# Nanobody substitutions against a head-tail adaptor protein

Target, a head-tail adaptor protein: MSVGRWLNRTLQVWRPVTVDDGYGGQETTLVRQEDDVRGKVDQPSASDRLLAQQAGAEHTHDVFLLPAADVARGDELRGGGQVLKVTSVVEPSSTRYRKAECKLIEREGA

Starting nanobody, numbered sequentially along the chain: QVQLVESGGGSVQAGGSLRLSCAASGVTFSRAEMGWFRQAPGKQREFVAAISPSGRSAYYADSVKGRFTITRDNAKNTMYLQMDSLKPEDTAVYYCNAVEDLSPYGYEEYWGQGTQVTVSS

Every structure and binding outcome here comes from computational prediction rather than measurement.

## Glutamate 108 to isoleucine

The binder's Glu108, in CDR3, forms a salt bridge with the target's Arg5. With isoleucine here, the binder is predicted to rank below the starting design, which remains the running best. No reliable pose emerges, perhaps because a hydrocarbon side chain cannot pair with the arginine's charge.

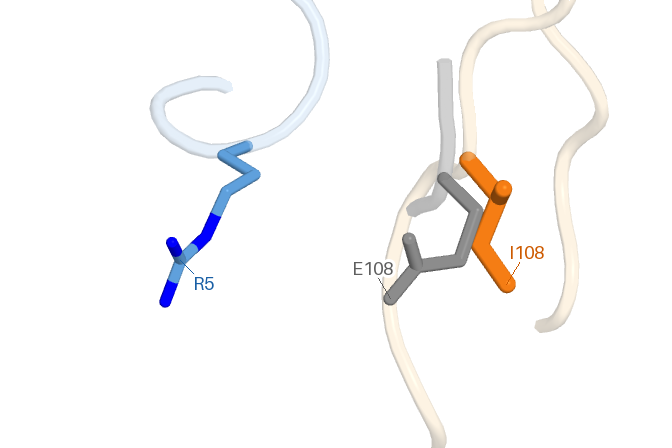
Glutamate 108 to isoleucine beside Arg5, with the old side chain gray, the new one orange and target residues blue. These views use one predicted model apiece and draw its polar contacts as dashes; the description keeps to bonds found in a majority of the models.

## Isoleucine 51 to valine, valine 99 to isoleucine, serine 103 to aspartate

Ile51 in CDR2 grazes the target's Ala68. In CDR3, Val99 rests against the target's Leu66 and Ser103 has no lasting partner. This variant is predicted to bind more strongly and becomes the running best.

Val51 and Ile99 keep the same neighbours, while Asp103 gains a salt bridge to the target's Arg38. That pairing is a plausible reason, though the substitutions are not separated.

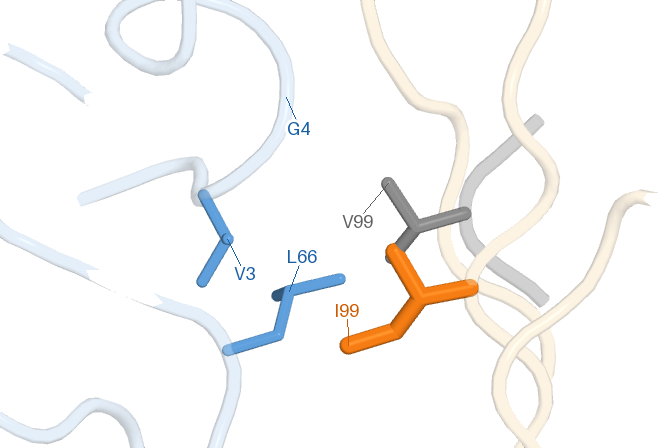
Valine 99 to isoleucine, with target Val3, Gly4 and Leu66.

## Serine 54 to arginine, serine 57 to tyrosine, alanine 58 to threonine

In CDR2, Ser54 hydrogen-bonds to the target's Asp35, Ser57 bonds to its Ala68 backbone and lies against Asp70, and Ala58 makes no steady contact. Built from the running best, this variant is predicted to be much the weaker binder. Its placement is uncertain; added bulk may crowd the loop, but no single substitution can be blamed.

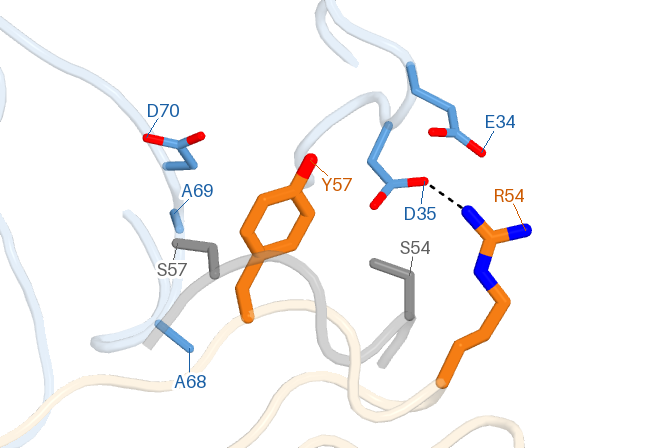
Serine 57 to tyrosine and serine 54 to arginine, with target Glu34, Asp35 and Ala68 to Asp70.

## Aspartate 101 to leucine

Asp101 in CDR3 is salt-bridged to the target's Arg38. With leucine, the binder ranks above the running best in the prediction, and takes its place.

Leu101 packs against Arg38 instead. The binder's Leu102 backbone gains a hydrogen bond to that arginine and its Tyr105 meets the target's Asn8, although its Tyr107 stops packing on Arg38 and its Arg31 comes near that like charge. Arginine offers a hydrocarbon stem as well as a charge, and the new contacts may outweigh the lost bridge.

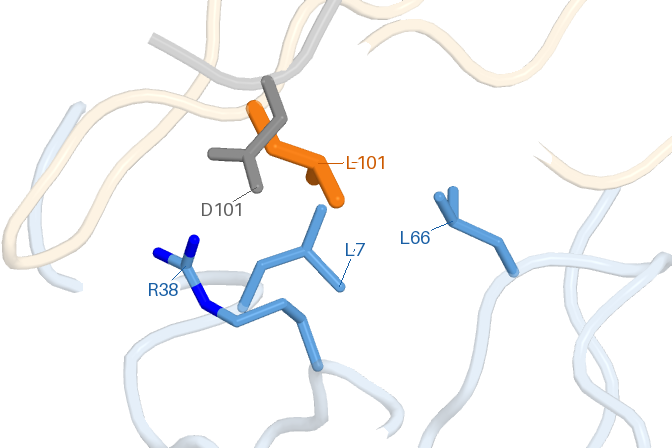
Aspartate 101 to leucine, with target Leu7, Arg38 and Leu66.

## Leucine 102 to phenylalanine

Leu102 reaches the target's Arg38 through a backbone hydrogen bond. The phenylalanine variant is expected to bind far less strongly. The model cannot place it with confidence, and the contacts do not explain why, since phenylalanine has the same backbone.

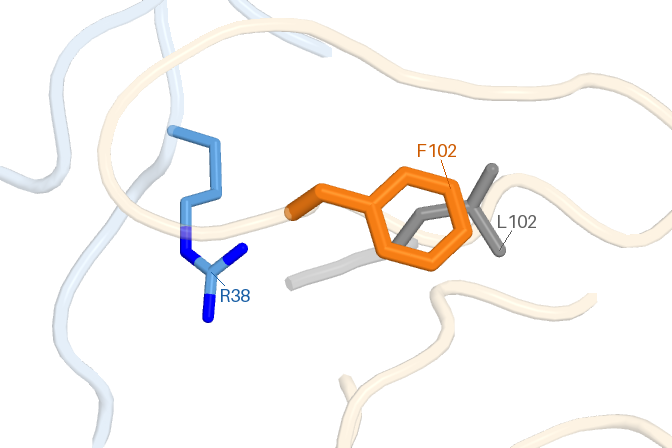
Leucine 102 to phenylalanine beside target Arg38.

## Glutamate 33 to tyrosine, serine 54 to arginine, serine 57 to asparagine

Glu33 in CDR1 lies against the target's Leu66 and Ala68, bonding to the latter's backbone. Ser54 and Ser57 bond to the target's Asp35 and Ala68 backbone, respectively. Compared with the running best, this variant is a much weaker binder in the prediction.

Yet the new contacts look reasonable. Tyr33 keeps the packing and bonds to the target's Asp36 backbone, Arg54 bridges to Asp35, and Asn57 bonds to the Ala68 and Ala69 backbone. The binder's Arg56 loses its bridge to Asp35, but that hardly explains so large a drop.

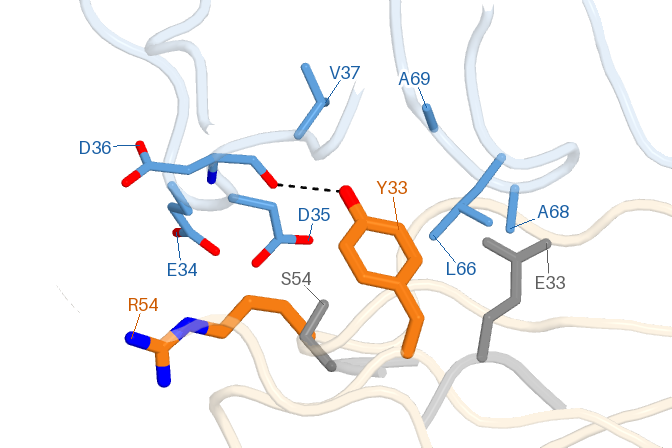
Glutamate 33 to tyrosine and serine 54 to arginine, with target Glu34 to Val37, Leu66, Ala68 and Ala69.

## Serine 52 to leucine, tyrosine 105 to tryptophan, glycine 106 to glutamate

Ser52 brushes the target's Ala68, Tyr105 lies against its Gly4 and Asn8, and the Gly106 backbone bonds to its Arg38. With these substitutions, the binder is predicted to rank far below the running best. No dependable pose results. All add bulk, and losing glycine may also restrict the shape of CDR3.

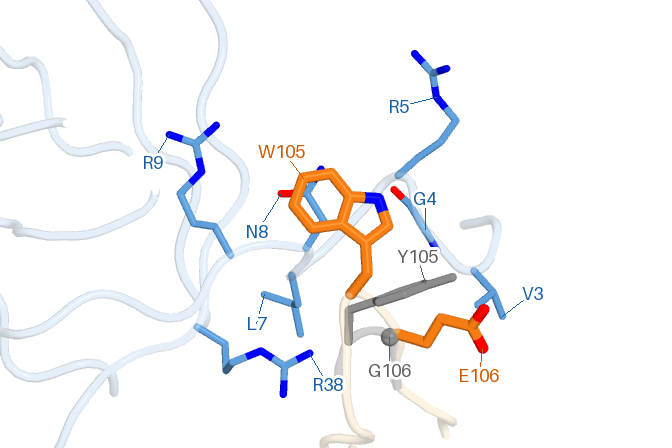
Tyrosine 105 to tryptophan and glycine 106 to glutamate, overlaid on the earlier pose near target Gly4, Asn8 and Arg38.

## Tyrosine 59 to aspartate, leucine 101 to isoleucine, tyrosine 107 to phenylalanine

Tyr59 in CDR2 packs against the target's Pro67, Glu91 and Arg98 and hydrogen-bonds to Glu91. Leu101 touches the target's Arg38, and Tyr107 its Trp6 and Leu7. This variant is computed to bind much less strongly, and its pose is unresolved. Asp59 is one suspect, as it removes a ring and puts negative charge near Glu91.

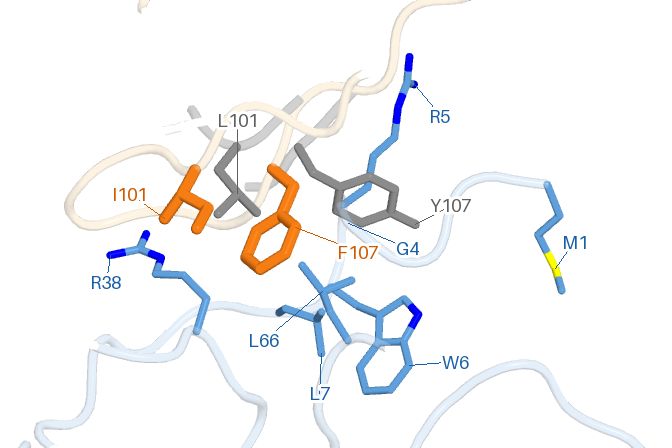
Tyrosine 107 to phenylalanine and leucine 101 to isoleucine, near target Trp6, Leu7, Arg38 and Leu66.

## Serine 52 to glycine, serine 57 to phenylalanine, leucine 101 to threonine

Ser52 grazes the target's Ala68, Ser57 bonds to that residue's backbone, and Leu101 packs against the target's Arg38. Made from the running best, this variant is expected to be far weaker.

Gly52 and Thr101 keep their neighbours, while Phe57 spreads over the target's Ala68 to Asp70 without a hydrogen bond. Packing may be a poor replacement for that bond, though the binder's Arg56 also loses its bridge to the target's Asp35.

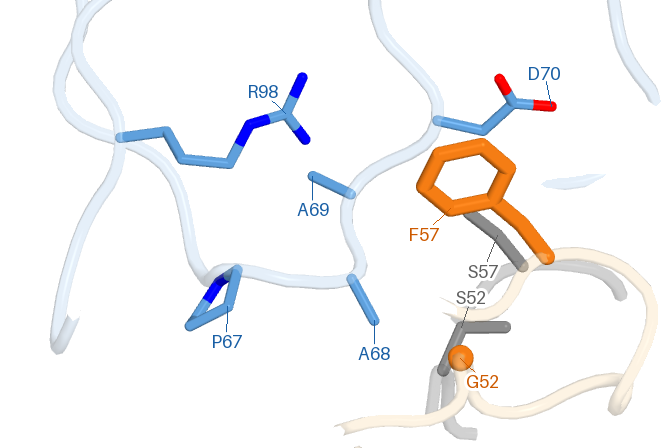
Serine 57 to phenylalanine and serine 52 to glycine, with target Pro67 to Asp70 and Arg98.

## Glutamate 33 to tyrosine, serine 54 to arginine, leucine 101 to aspartate

Glu33 contacts the target's Leu66 and Ala68, Ser54 its Asp35, and Leu101 its Arg38. With these substitutions, the binder is predicted to rank above the running best, and replaces it.

The pose shifts. Tyr33 covers the target's Leu66, Ala68 and Ala69, Arg54 bridges to Glu34 and Asp35, and Asp101 regains its bridge to Arg38. The binder's Ile99 and Tyr107 reach the target's Val3, while its Arg56 lets go of Glu34.

Tyr33 and Arg54 fared badly alongside Asn57 and Leu101, so keeping Ser57, restoring Asp101, or both seem to make the difference. Since leucine alone was predicted to beat aspartate, the preference at 101 may depend on context.

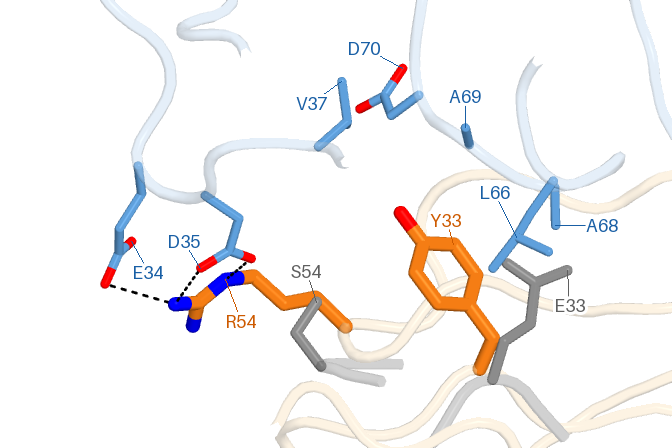
Glutamate 33 to tyrosine and serine 54 to arginine, with target Glu34, Asp35, Leu66, Ala68 and Ala69.

## Tyrosine 33 to arginine, alanine 50 to leucine, tyrosine 59 to aspartate

Tyr33 covers the target's Leu66, Ala68 and Ala69, Ala50 skims Ala68, and Tyr59 contacts Pro67, Glu91 and Arg98. This variant is predicted to bind far less strongly.

It docks differently, with Arg33 at the target's Ser47 and Asp48, Leu50 on its Leu51, and Asp59 unengaged. Losing both rings plausibly undoes the original grip.

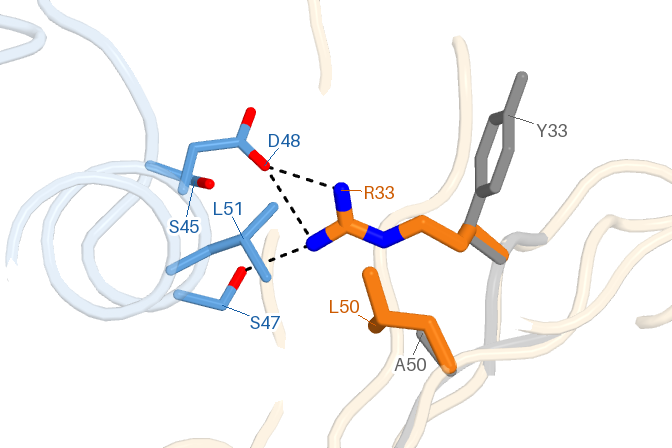
Tyrosine 33 to arginine and alanine 50 to leucine near target Ser47, Asp48 and Leu51, with the old binder overlaid on the new pose.

## Tyrosine 107 to phenylalanine

Tyr107 now sits among the target's Val3, Leu7, Arg38 and Leu66 and hydrogen-bonds to the Arg38 backbone. Against the running best, the phenylalanine variant is predicted to be much weaker.

Phe107 touches the target's Gly4, Leu7 and Arg38 but loses Val3, Leu66 and the hydrogen bond. Only a hydroxyl has gone, so that group probably anchors the ring.

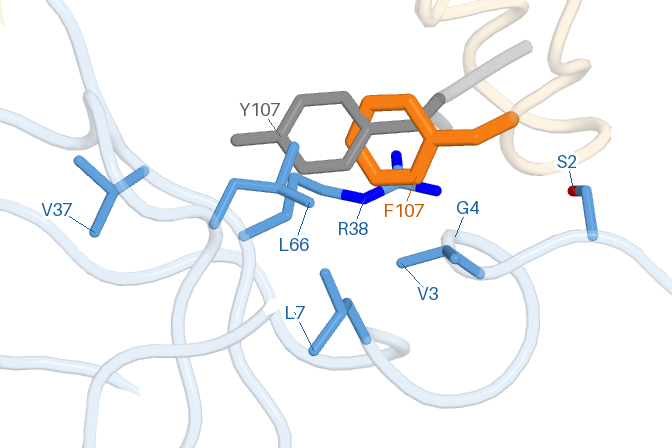
Tyrosine 107 to phenylalanine, with target Val3, Gly4, Leu7, Arg38 and Leu66.

## Alanine 50 to histidine, tyrosine 59 to lysine, glutamate 109 to isoleucine

Ala50 skims the target's Ala68, Tyr59 contacts its Pro67, Glu91 and Arg98, and Glu109 in CDR3 bridges to its Arg96. With these substitutions, the binder is expected to rank far below the running best. No clear docking emerges; crowding, the missing ring and the lost charge pair could each contribute.

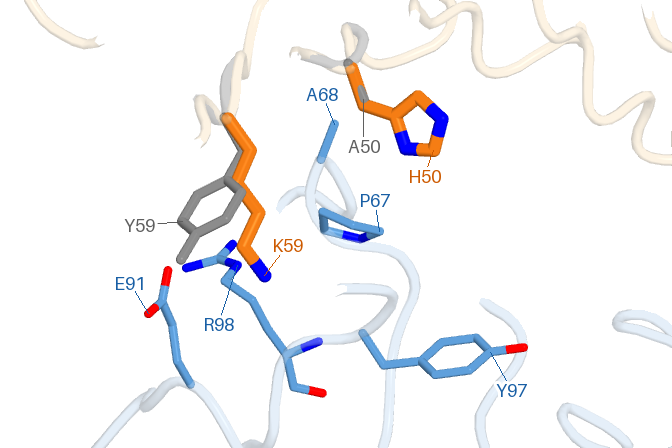
Tyrosine 59 to lysine and alanine 50 to histidine, overlaid on the earlier pose near target Pro67, Ala68, Glu91 and Arg98.

## Alanine 50 to glutamine, serine 52 to valine, glycine 106 to arginine

Ala50 and Ser52 lightly touch the target's Ala68, as Gly106 does its Arg38. This variant is predicted to bind much less strongly.

Gln50 and Val52 pack against Ala68, with Gln50 bonding to its backbone, but the pose shifts and the binder's Asp103 loses its bridge to Arg38. The larger side chains may push the binder out of position, and Arg106 brings a like charge near Arg38.

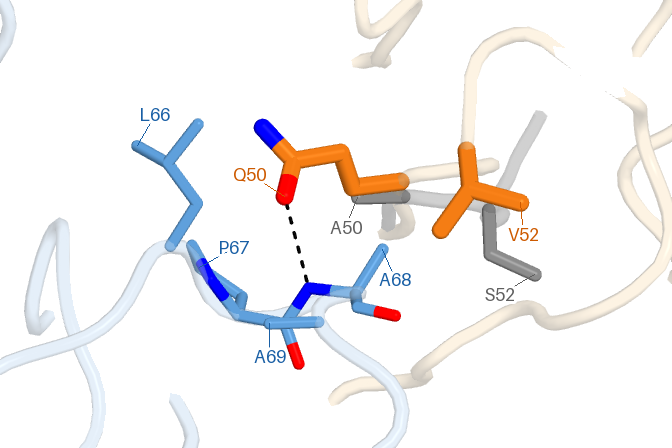
Alanine 50 to glutamine and serine 52 to valine, with target Leu66 to Ala69.

## Tyrosine 59 to tryptophan

Tyr59 packs against the target's Pro67 and Arg98 and hydrogen-bonds to its Glu91. Built from the running best, the tryptophan variant is modelled as far weaker, with no trustworthy pose. Aromatic character alone seems insufficient; tyrosine's size and hydroxyl may both matter.

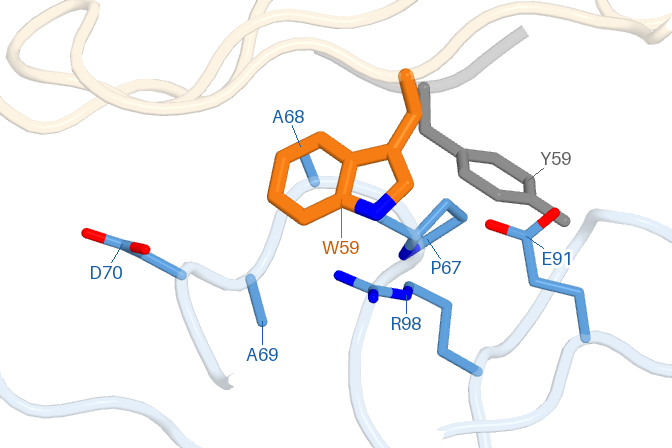
Tyrosine 59 to tryptophan, with target Pro67, Glu91 and Arg98.

## Valine 51 to isoleucine, arginine 54 to serine, aspartate 103 to glycine

Val51 grazes the target's Ala68, Arg54 bridges to its Glu34 and Asp35, and Asp103 to its Arg38. With these substitutions, the binder ranks below the running best in the prediction.

Ile51 still grazes Ala68, Ser54 finds no steady partner, and Gly103 offers Arg38 only a backbone hydrogen bond. The lost charge pairs are the likeliest cause.

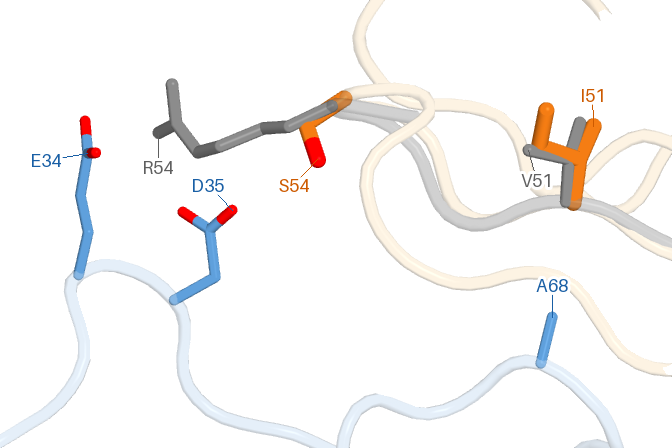
Arginine 54 to serine and valine 51 to isoleucine, with target Glu34, Asp35 and Ala68.

## Serine 57 to lysine

Ser57 bonds to the target's Ala68 backbone and lies against its Asp70. The lysine variant is computed to bind far less strongly. Despite the nearby acid, it has no well-defined pose, suggesting that this spot suits a short hydrogen-bonding side chain better than a long, charged one.

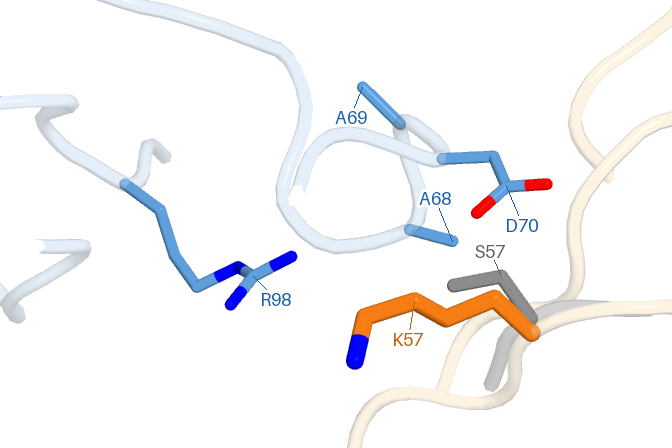
Serine 57 to lysine, overlaid on the earlier pose near target Ala68 to Asp70 and Arg98.

## Tyrosine 33 to leucine, serine 57 to glutamate, glutamate 109 to isoleucine

Tyr33 covers the target's Leu66, Ala68 and Ala69, Ser57 contacts Ala68 and Asp70, and Glu109 pairs with Arg96. Next to the running best, this variant is expected to be much weaker and cannot be reliably placed. Glu57 would be both longer than serine and repelled by Asp70, though the other substitutions may share the blame.

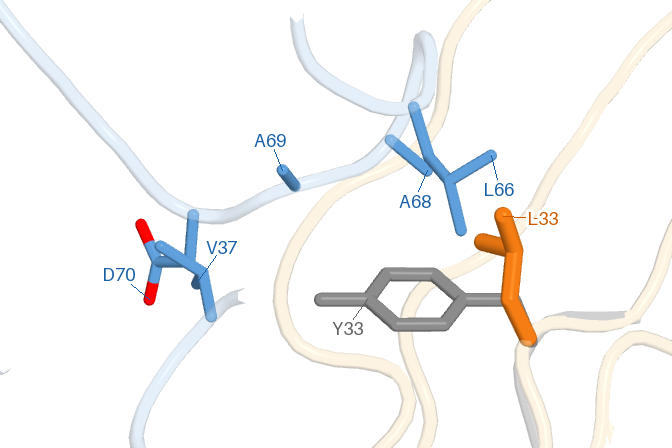
Tyrosine 33 to leucine, overlaid on the earlier pose near target Val37, Leu66, Ala68 and Ala69.

## Tyrosine 59 to phenylalanine, tyrosine 107 to tryptophan, glutamate 109 to arginine

Tyr59 hydrogen-bonds to the target's Glu91, Tyr107 to its Arg38 backbone, and Glu109 pairs with its Arg96. With these substitutions, the binder is predicted to rank far below the running best. Its pose is uncertain, plausibly because both hydroxyls are gone and Arg109 would face a like charge.

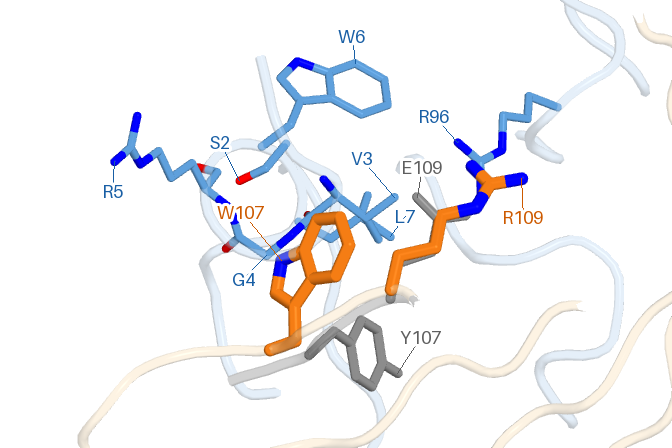
Tyrosine 107 to tryptophan and glutamate 109 to arginine, overlaid on the earlier pose near target Val3, Leu7 and Arg96.

## The overall best design

The best design carries glutamate 33 to tyrosine, isoleucine 51 to valine, serine 54 to arginine, valine 99 to isoleucine and serine 103 to aspartate, with position 101 back at aspartate. It is predicted to bind far better than the start, through a confidently modelled interface.

Final sequence: QVQLVESGGGSVQAGGSLRLSCAASGVTFSRAYMGWFRQAPGKQREFVAAVSPRGRSAYYADSVKGRFTITRDNAKNTMYLQMDSLKPEDTAVYYCNAIEDLDPYGYEEYWGQGTQVTVSS

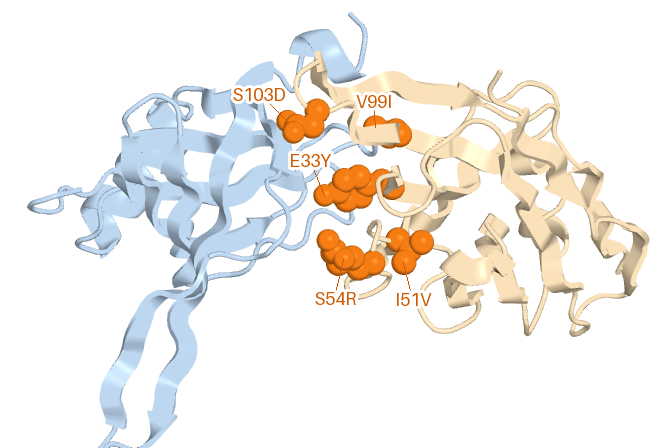
The final complex, with the target pale blue, the binder pale orange and side chains that differ from the start as orange spheres.

## What this target wants from a binder

The predictions favor close packing around the target's Leu66 to Ala69, supplied by the binder's Tyr33, Ile99, Tyr59 and framework Phe47. They favor tyrosine specifically at binder positions 59 and 107, hydrogen-bonding to the target's Glu91 and Arg38 backbone, and a small serine at 57, bonding to its Ala68 backbone.

Around this core they favor complementary charge: binder Arg54 against the target's Glu34 and Asp35, Asp101 and Asp103 against Arg38, and Glu109 against Arg96, where framework Phe37 also packs. Leucine can serve at 101 in some contexts, and Glu108 appears worth keeping.

They disfavor replacing Ser57, Tyr59 or Tyr107, and phenylalanine at 102. Enlarging binder positions 50, 52 and 106 also looks risky, although that evidence comes only from combined substitutions.